# Fitting a helical minibinder to DNA polymerase III subunit gamma/tau

A surface that mixes oily side chains with charged ones poses a chemical problem: a binder must cover the nonpolar parts while leaving each nearby charge either a partner or access to water. The site on this target, DNA polymerase III subunit gamma/tau, presented such a mixture across its helices and strands. The starting binder was a minibinder of 64 residues with two helices.

Target sequence: MKFSTREDIEAPADYVFSQVSDFASFERRALRHGAQVSRVDQNGGTPDVGTQWKIAFKFRGRNRKLDATLEEIESPVGYSVAGASDGMTIRTNVELVPLSPTRTRILVGVELRSKSFTARLVLESMKLAKTKLNKRFRARVVEFAEDIEDRYRKGG

Starting binder: RRRRRRSRSSRAQAKLLIRPFVALVILADAAEKIKKLIKKGKGKEAKKAIEKVRDDAEDFLEEE

Structure prediction before any mutation:
């Protein structure tokens, strides 16, 4: 099951890339929610291909695990992050296309896959609302793109 | 102004990355609940839970 959108951002590609690839913010947000976050390499260096986060937390009374892997990254072109939790997997892809020195197109794709029977039932149910879910996904990306534009304009 | 752009800003760049993974966990959790309902022979409740997952996913995409 895929969601995708594209938006134009009035900012240079290297600036946009710095805003969308802030993986440290991902870690901080997970820790604020009481999750345990560890990187497999333990060294904490700048994320690169093969960086993996193991995230453990309690959700609605159950112990849950999420593994995230940075599978592709090239600044300022884009990246891919894969996630897995039980019988469900996800991949997020971000691509940047420079349209001019001050204008960048961002393409964001999210793909969900199931590896269990009940996860498949859940995804099949979601397909019935795919158009509505994609509209909201696009709205979130638009909001994010406008935030990047505003931030660049105010102090880049 | 130089220090007014704090990390506490509601504009979290990580939202683009984090939200899909949180959605993954919510959906995996729903699948586990549905599995338990099916095992208990509660087919009507399982069917309702499958249908509700669409609304829950939509609400999650709207969360701050």
């Amino acid at each position: 099951m895929k969601f995708s959108t594209r938006e134009d951002i009035e900012a240079p590609a290297d600036y946009v890339f710095s805003q969308v690839s802030d993986f440290a913010s991902f870690e901080r947000r997970a820790l604020r929610h009481g999750a345990q976050v560890s990187r497999v390499d333990q060294n904490g260096g700048t994320p690169d291909v093969g960086t993996q986060w193991k995230i453990a937390f309690k959700f609605r009374g159950r112990n849950r695990k999420l593994d995230a892997t940075l599978e592709e990254i090239e600044s300022p072109v884009g990246y891919s992050v894969a996630g897995a939790s039980d019988g469900m997997t996800i991949r997020t892809n971000v691509e940047l296309v420079p349209l001019s020195p001050t204008r960048t197109r961002i393409l964001v794709g999210v793909e969900l896959r199931s590896k269990s029977f009940t996860a498949r039932l859940v995804l099949e149910s979601m397909k019935l609302a795919k158009t509505k879910l994609n509209k909201r996904f696009r709205a979130r990306v638009v909001e994010f793109a406008e935030d990047i534009e505003d931030r660049y304009r105010k102090g880049g | 102004r130089r220090r007014r752009r704090r990390s506490r800003s509601s504009r979290a760049q990580a939202k683009l990355l984090i939200r899909p993974f949180v959605a993954l966990v919510i959906l995996a959790d729903a699948a586990e609940k549905i599995k338990k309902l099916i095992k208990k022979g509660k087919g009507k409740e399982a069917k309702k839970a499958i249908e509700k997952v669409r609304d829950d996913a939509e609400d999650f995409l709207e969360e701050e």

Each candidate made one edit to the running best and was compared with it. All structures and outcomes here, whether gains, losses or ties, were computed rather than measured.

## 1. Ile34 to Val

Changing binder Ile34 to Val in the first helix was predicted to be tolerated. Isoleucine had only grazed target Val122, whereas valine rested against target Thr118. The shift brought no clear benefit, so the starting design remained the running best.

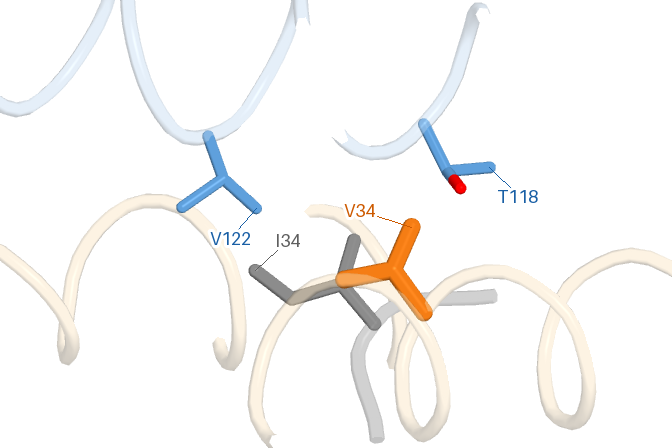
Ile34 to Val, with the old side chain in gray, the new one in orange, and target Thr118 and Val122 in blue. These views use one predicted model apiece and draw its polar contacts as dashes; only those that persist from model to model count as bonds in the text.

## 2. Asp29 to Asn

Editing binder Asp29 to Asn, also in the first helix, left predicted binding about the same. Aspartate had touched target Phe59 and formed a salt bridge with target Arg62. The neutral amide hydrogen-bonded to target Arg64 instead, which may have compensated. Aspartate was retained.

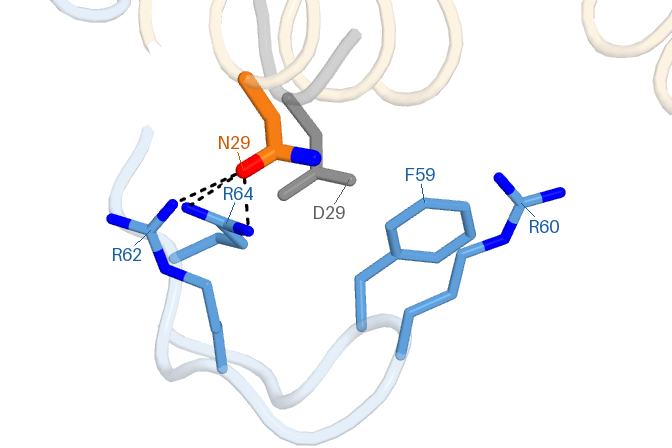
Asp29 to Asn beside target Phe59, Arg60, Arg62 and Arg64.

## 3. Lys35 to Arg

Lys35 to Arg, late in the binder's first helix, was computed to be neutral and was not kept. Both long, positive side chains lay against target Thr118, so the chemistry hardly changed.

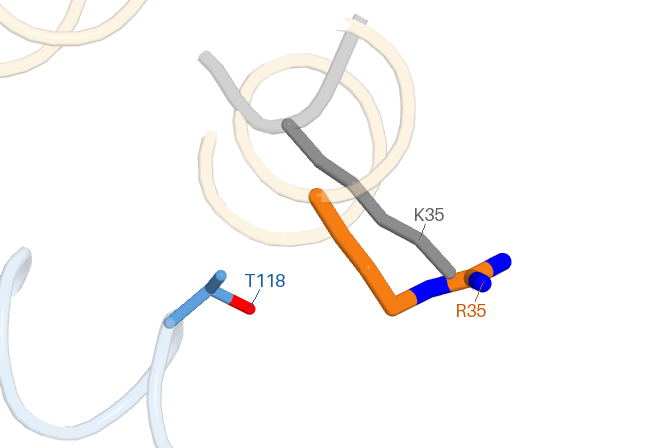
Lys35 to Arg next to target Thr118.

## 4. Ile50 to Leu

In the binder's second helix, Ile50 to Leu gave an equivalent predicted binder. Leucine preserved the contact with target Leu121 and the backbone hydrogen bond to target Ser125, and also reached target Val122. That extra reach did not displace the running best.

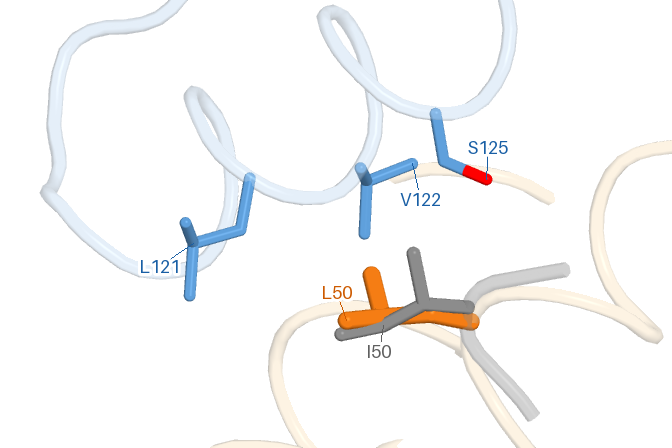
Ile50 to Leu with target Leu121, Val122 and Ser125.

## 5. Arg54 to Lys

Binder Arg54 to Lys, a turn further along, was predicted to be tolerated. Lysine still met target Leu128 and Ala129 but lost the hydrogen bond to target Ser125, suggesting that this bond was dispensable or offset by shifts elsewhere. Arginine stayed.

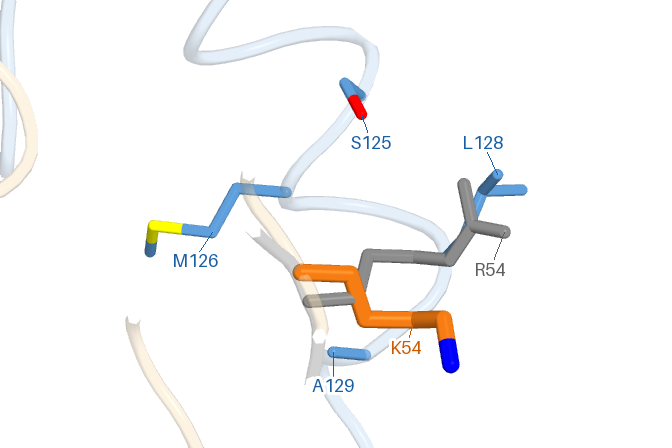
Arg54 to Lys near target Ser125, Met126, Leu128 and Ala129.

## 6. Glu63 to Asp

Shortening Glu63 to Asp in the binder's tail made little difference to predicted binding. The residue lost its backbone hydrogen bond to target Arg140, while binder Lys15 gained a salt bridge with target Glu143. These changes may have balanced out, and the edit was set aside.

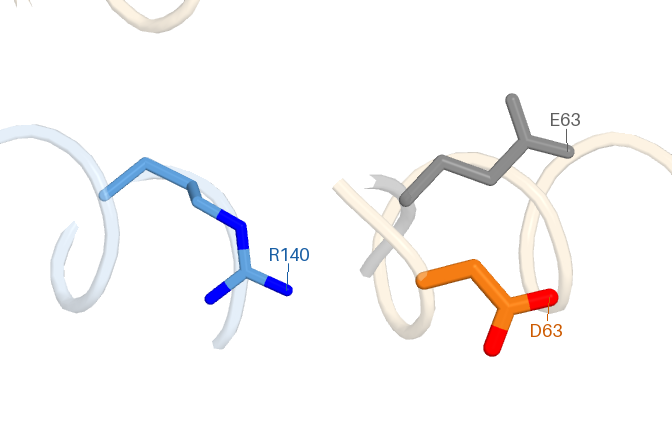
Glu63 to Asp beside target Arg140.

## 7. Gln13 to Pro

Gln13 to Pro in the binder's first helix was computed to be neutral and was not adopted. Proline gave up glutamine's hydrogen bonds to target Gln19 and Arg151, though it touched both residues and target Phe144. Proline also tends to strain helices, and the contacts did not explain why it cost so little.

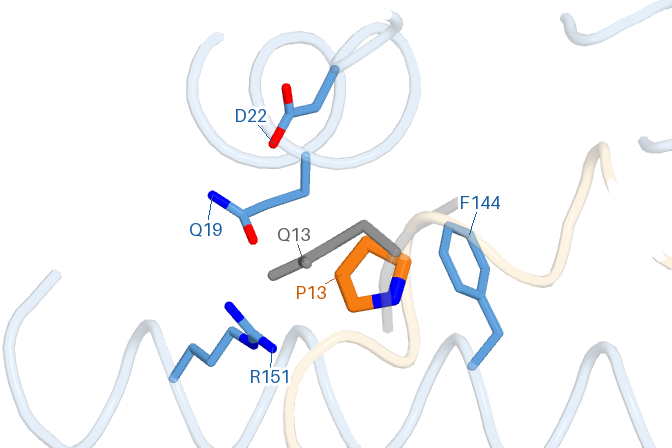
Gln13 to Pro among target Gln19, Asp22, Phe144 and Arg151.

## 8. Glu32 to Asp

With binder Glu32 changed to Asp, predicted binding held steady. This first-helix glutamate had only skimmed target Arg62 and Arg64, and aspartate skimmed just the latter, so there was probably little to lose. The starting design remained the running best.

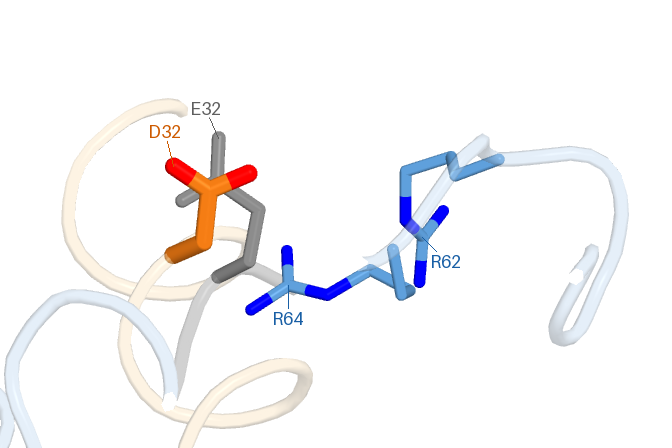
Glu32 to Asp near target Arg62 and Arg64.

## 9. Ala14 to Tyr

Ala14 to Tyr in the binder's first helix was computed to be favorable, and this candidate became the running best. Alanine had touched target Phe26, whereas tyrosine lay against target Arg29. An aromatic ring offers arginine a broad surface, which may explain the gain. New contacts elsewhere, including a salt bridge from binder Lys15 to target Glu143, could also have contributed.

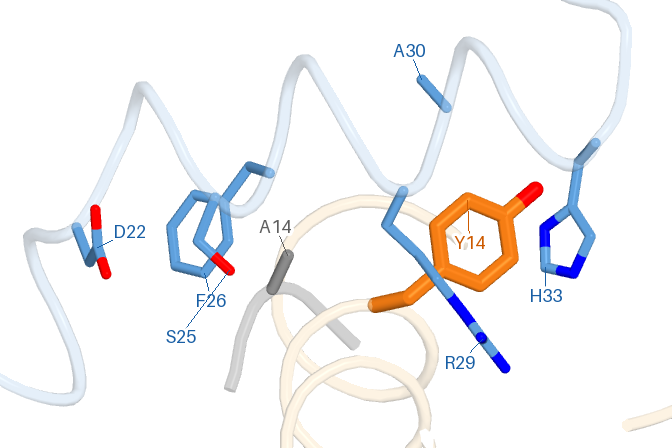
Ala14 to Tyr with target Asp22, Ser25, Phe26, Arg29, Ala30 and His33.

## 10. Ile50 to Asn

Binder Ile50 to Asn was predicted to be tolerated, but was not carried forward. Asparagine kept isoleucine's contacts with target Leu121 and Ser125 and added a hydrogen bond to the backbone of target Leu121, perhaps making up for its smaller nonpolar surface.

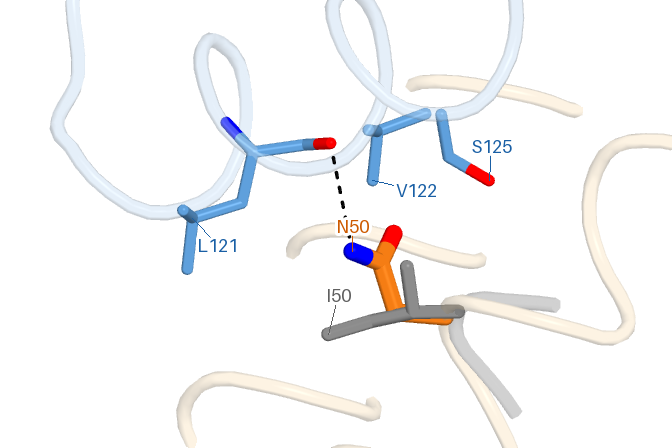
Ile50 to Asn beside target Leu121, Val122 and Ser125.

## 11. Ser10 to Ile

Early in the binder's first helix, Ser10 to Ile produced a comparable predicted binder. Serine had sat at the fringe of target Ser25 and Arg29, and the bulkier isoleucine made fuller contact with that arginine. The added contact was not enough, and serine stayed.

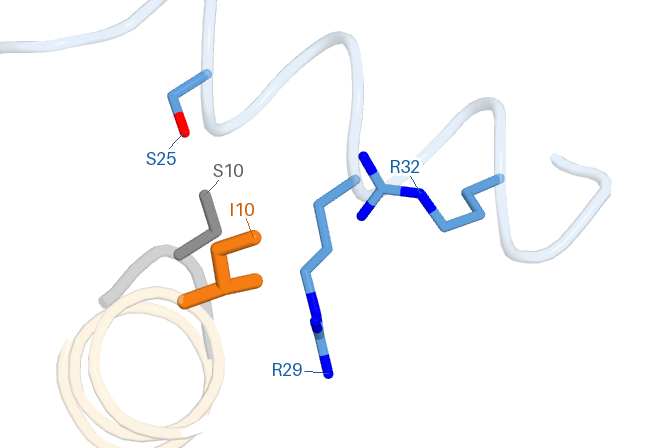
Ser10 to Ile near target Ser25, Arg29 and Arg32.

## 12. Gln13 to Arg

The candidate changing binder Gln13 to Arg was expected to be a stronger binder and became the running best. Arginine preserved glutamine's hydrogen bond to the backbone of target Gln19 and its contacts with target Phe26 and Phe144. It also formed a salt bridge with target Asp22, which plausibly outweighed repulsion from nearby target Arg151.

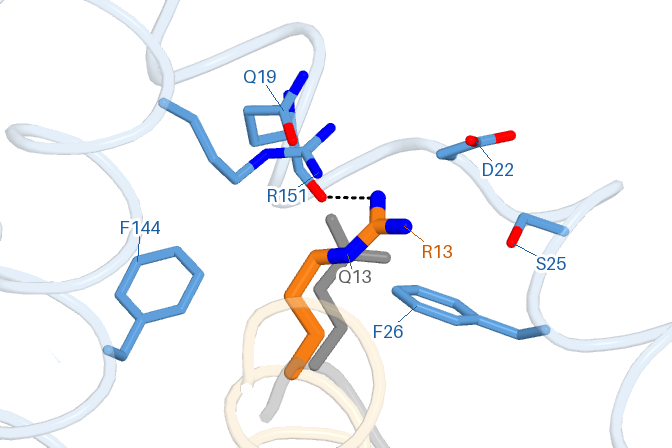
Gln13 to Arg among target Gln19, Asp22, Phe26, Phe144 and Arg151.

## 13. Leu17 to Ile

Leu17 to Ile in the binder's first helix left predicted binding essentially unchanged. Both isomers nestled against target Val20 and Phe26, suggesting that this nonpolar patch was indifferent to where the side chain branched. Leucine was retained.

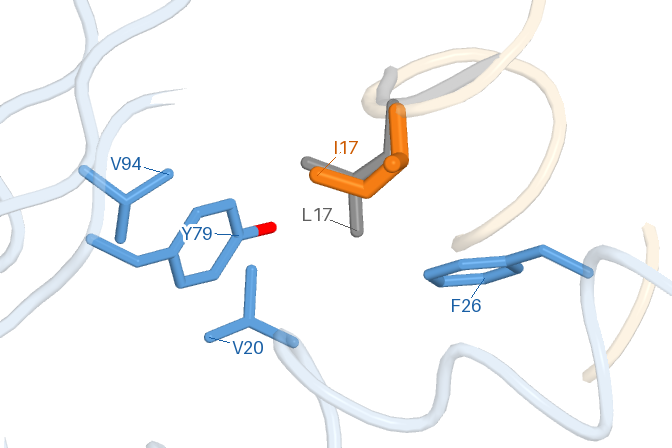
Leu17 to Ile with target Val20, Phe26, Tyr79 and Val94.

## 14. Glu58 to Leu

Glu58 to Leu in the binder's second helix was predicted to be highly advantageous, and it joined the running best. Glutamate had formed a salt bridge with target Lys132, while leucine settled against target Ala129 and Leu133. Covering those nonpolar residues was probably worth more than the ion pair, since charged groups pay a price for shedding water.

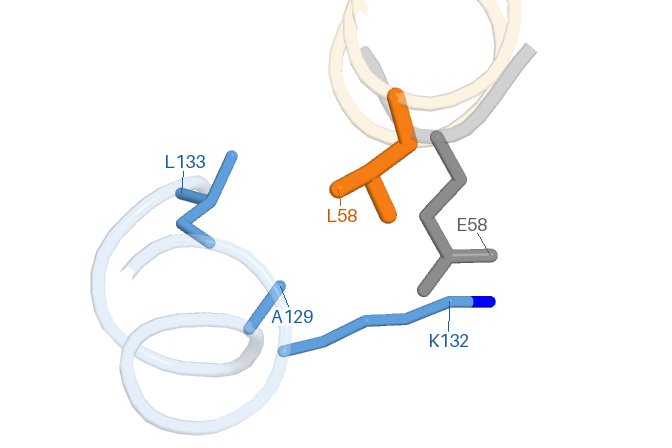
Glu58 to Leu beside target Ala129, Lys132 and Leu133.

## 15. Ile50 to Leu

Tried on the updated running best, binder Ile50 to Leu was again computed to be neutral. Leucine added side-by-side contact with target Val122 and Ser125, but binder Val53 lost touch with that same valine. One contact may simply have replaced another, and isoleucine stayed.

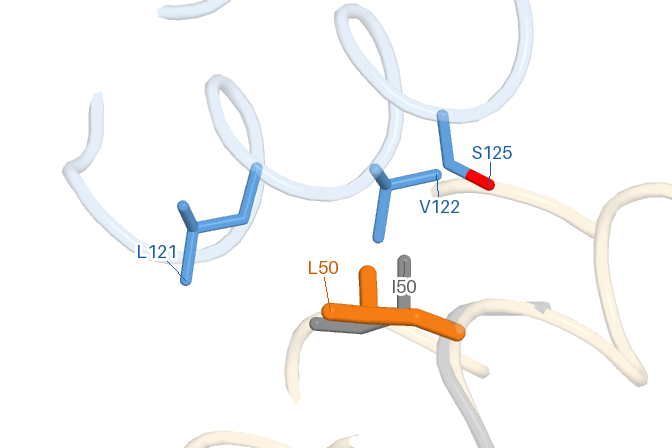
Ile50 to Leu near target Leu121, Val122 and Ser125.

## 16. Ala57 to Val

Enlarging Ala57 to Val in the binder's second helix gave neither a better nor a poorer predicted binder. Either side chain touched target Met126, and the extra bulk found no new partner. Alanine was kept.

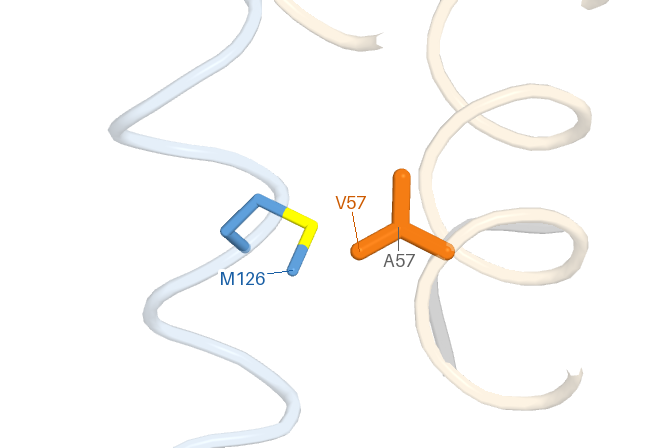
Ala57 to Val next to target Met126.

## 17. Phe21 to Leu

After Phe21 was edited to Leu in the binder's first helix, predicted binding was far weaker. The ring had spanned Leu66, Val81, Gly83, Ile90 and Thr92 on the target's strands, whereas leucine reached only target Leu66. The smaller side chain probably left this largely nonpolar pocket underfilled, and the edit was discarded.

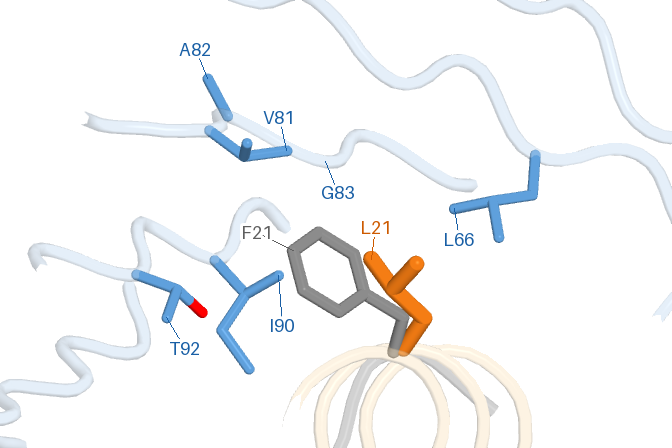
Phe21 to Leu among target Leu66, Val81, Ala82, Gly83, Ile90 and Thr92.

## 18. Asp29 to Pro

Binder Asp29 to Pro was predicted to be severely damaging and was dropped. In the running best, aspartate formed salt bridges with target Arg62 and Arg64. The proline candidate could not be placed reliably on the target, so its contacts were unknown. Because neutral asparagine had been tolerated in an earlier background, disruption of the helix seemed a likelier cause than lost charge alone.

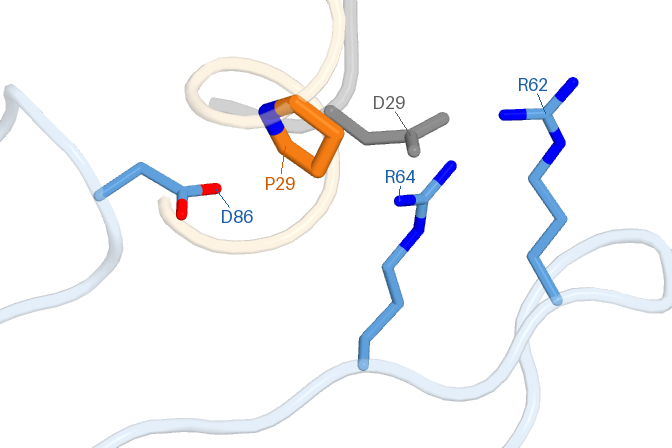
Asp29 to Pro with target Arg62, Arg64 and Asp86.

## The resulting design

The overall best was candidate 14, which combined Ala14 to Tyr, Gln13 to Arg and Glu58 to Leu. It was a far better predicted binder than the start, with a confidently modelled interface.

Final binder: RRRRRRSRSSRARYKLLIRPFVALVILADAAEKIKKLIKKGKGKEAKKAIEKVRDDALDFLEEE

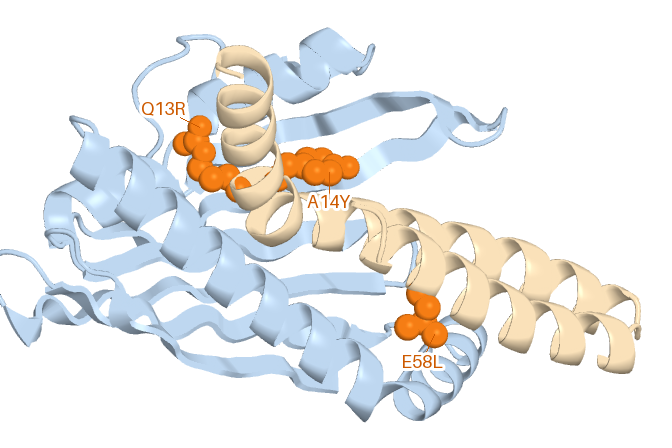
The final complex, with the target in pale blue, the binder in pale orange and the side chains that differ from the start as orange spheres.

## What this target wants from a binder

The predictions favored a well-filled nonpolar interface, with an aromatic ring at binder position 21 against the target's strands and leucine at position 58 against target Ala129 and Leu133. Binder position 17 accepted either leucine or isoleucine. Binder Leu16, Leu24, Val25 and Leu27 also made nonpolar contacts, though no edit tested their importance.

Around that core, the predictions favored arginine at binder position 13, within reach of target Asp22, and tyrosine at position 14 against target Arg29. Binder position 29 suited aspartate or asparagine, either of which could engage the target's nearby arginines.

The computed results argued against shrinking binder Phe21 to leucine, placing proline at position 29, or keeping glutamate at position 58 for its salt bridge. Conservative swaps at binder positions 32, 34, 35, 50, 54, 57 and 63 offered no clear predicted gain.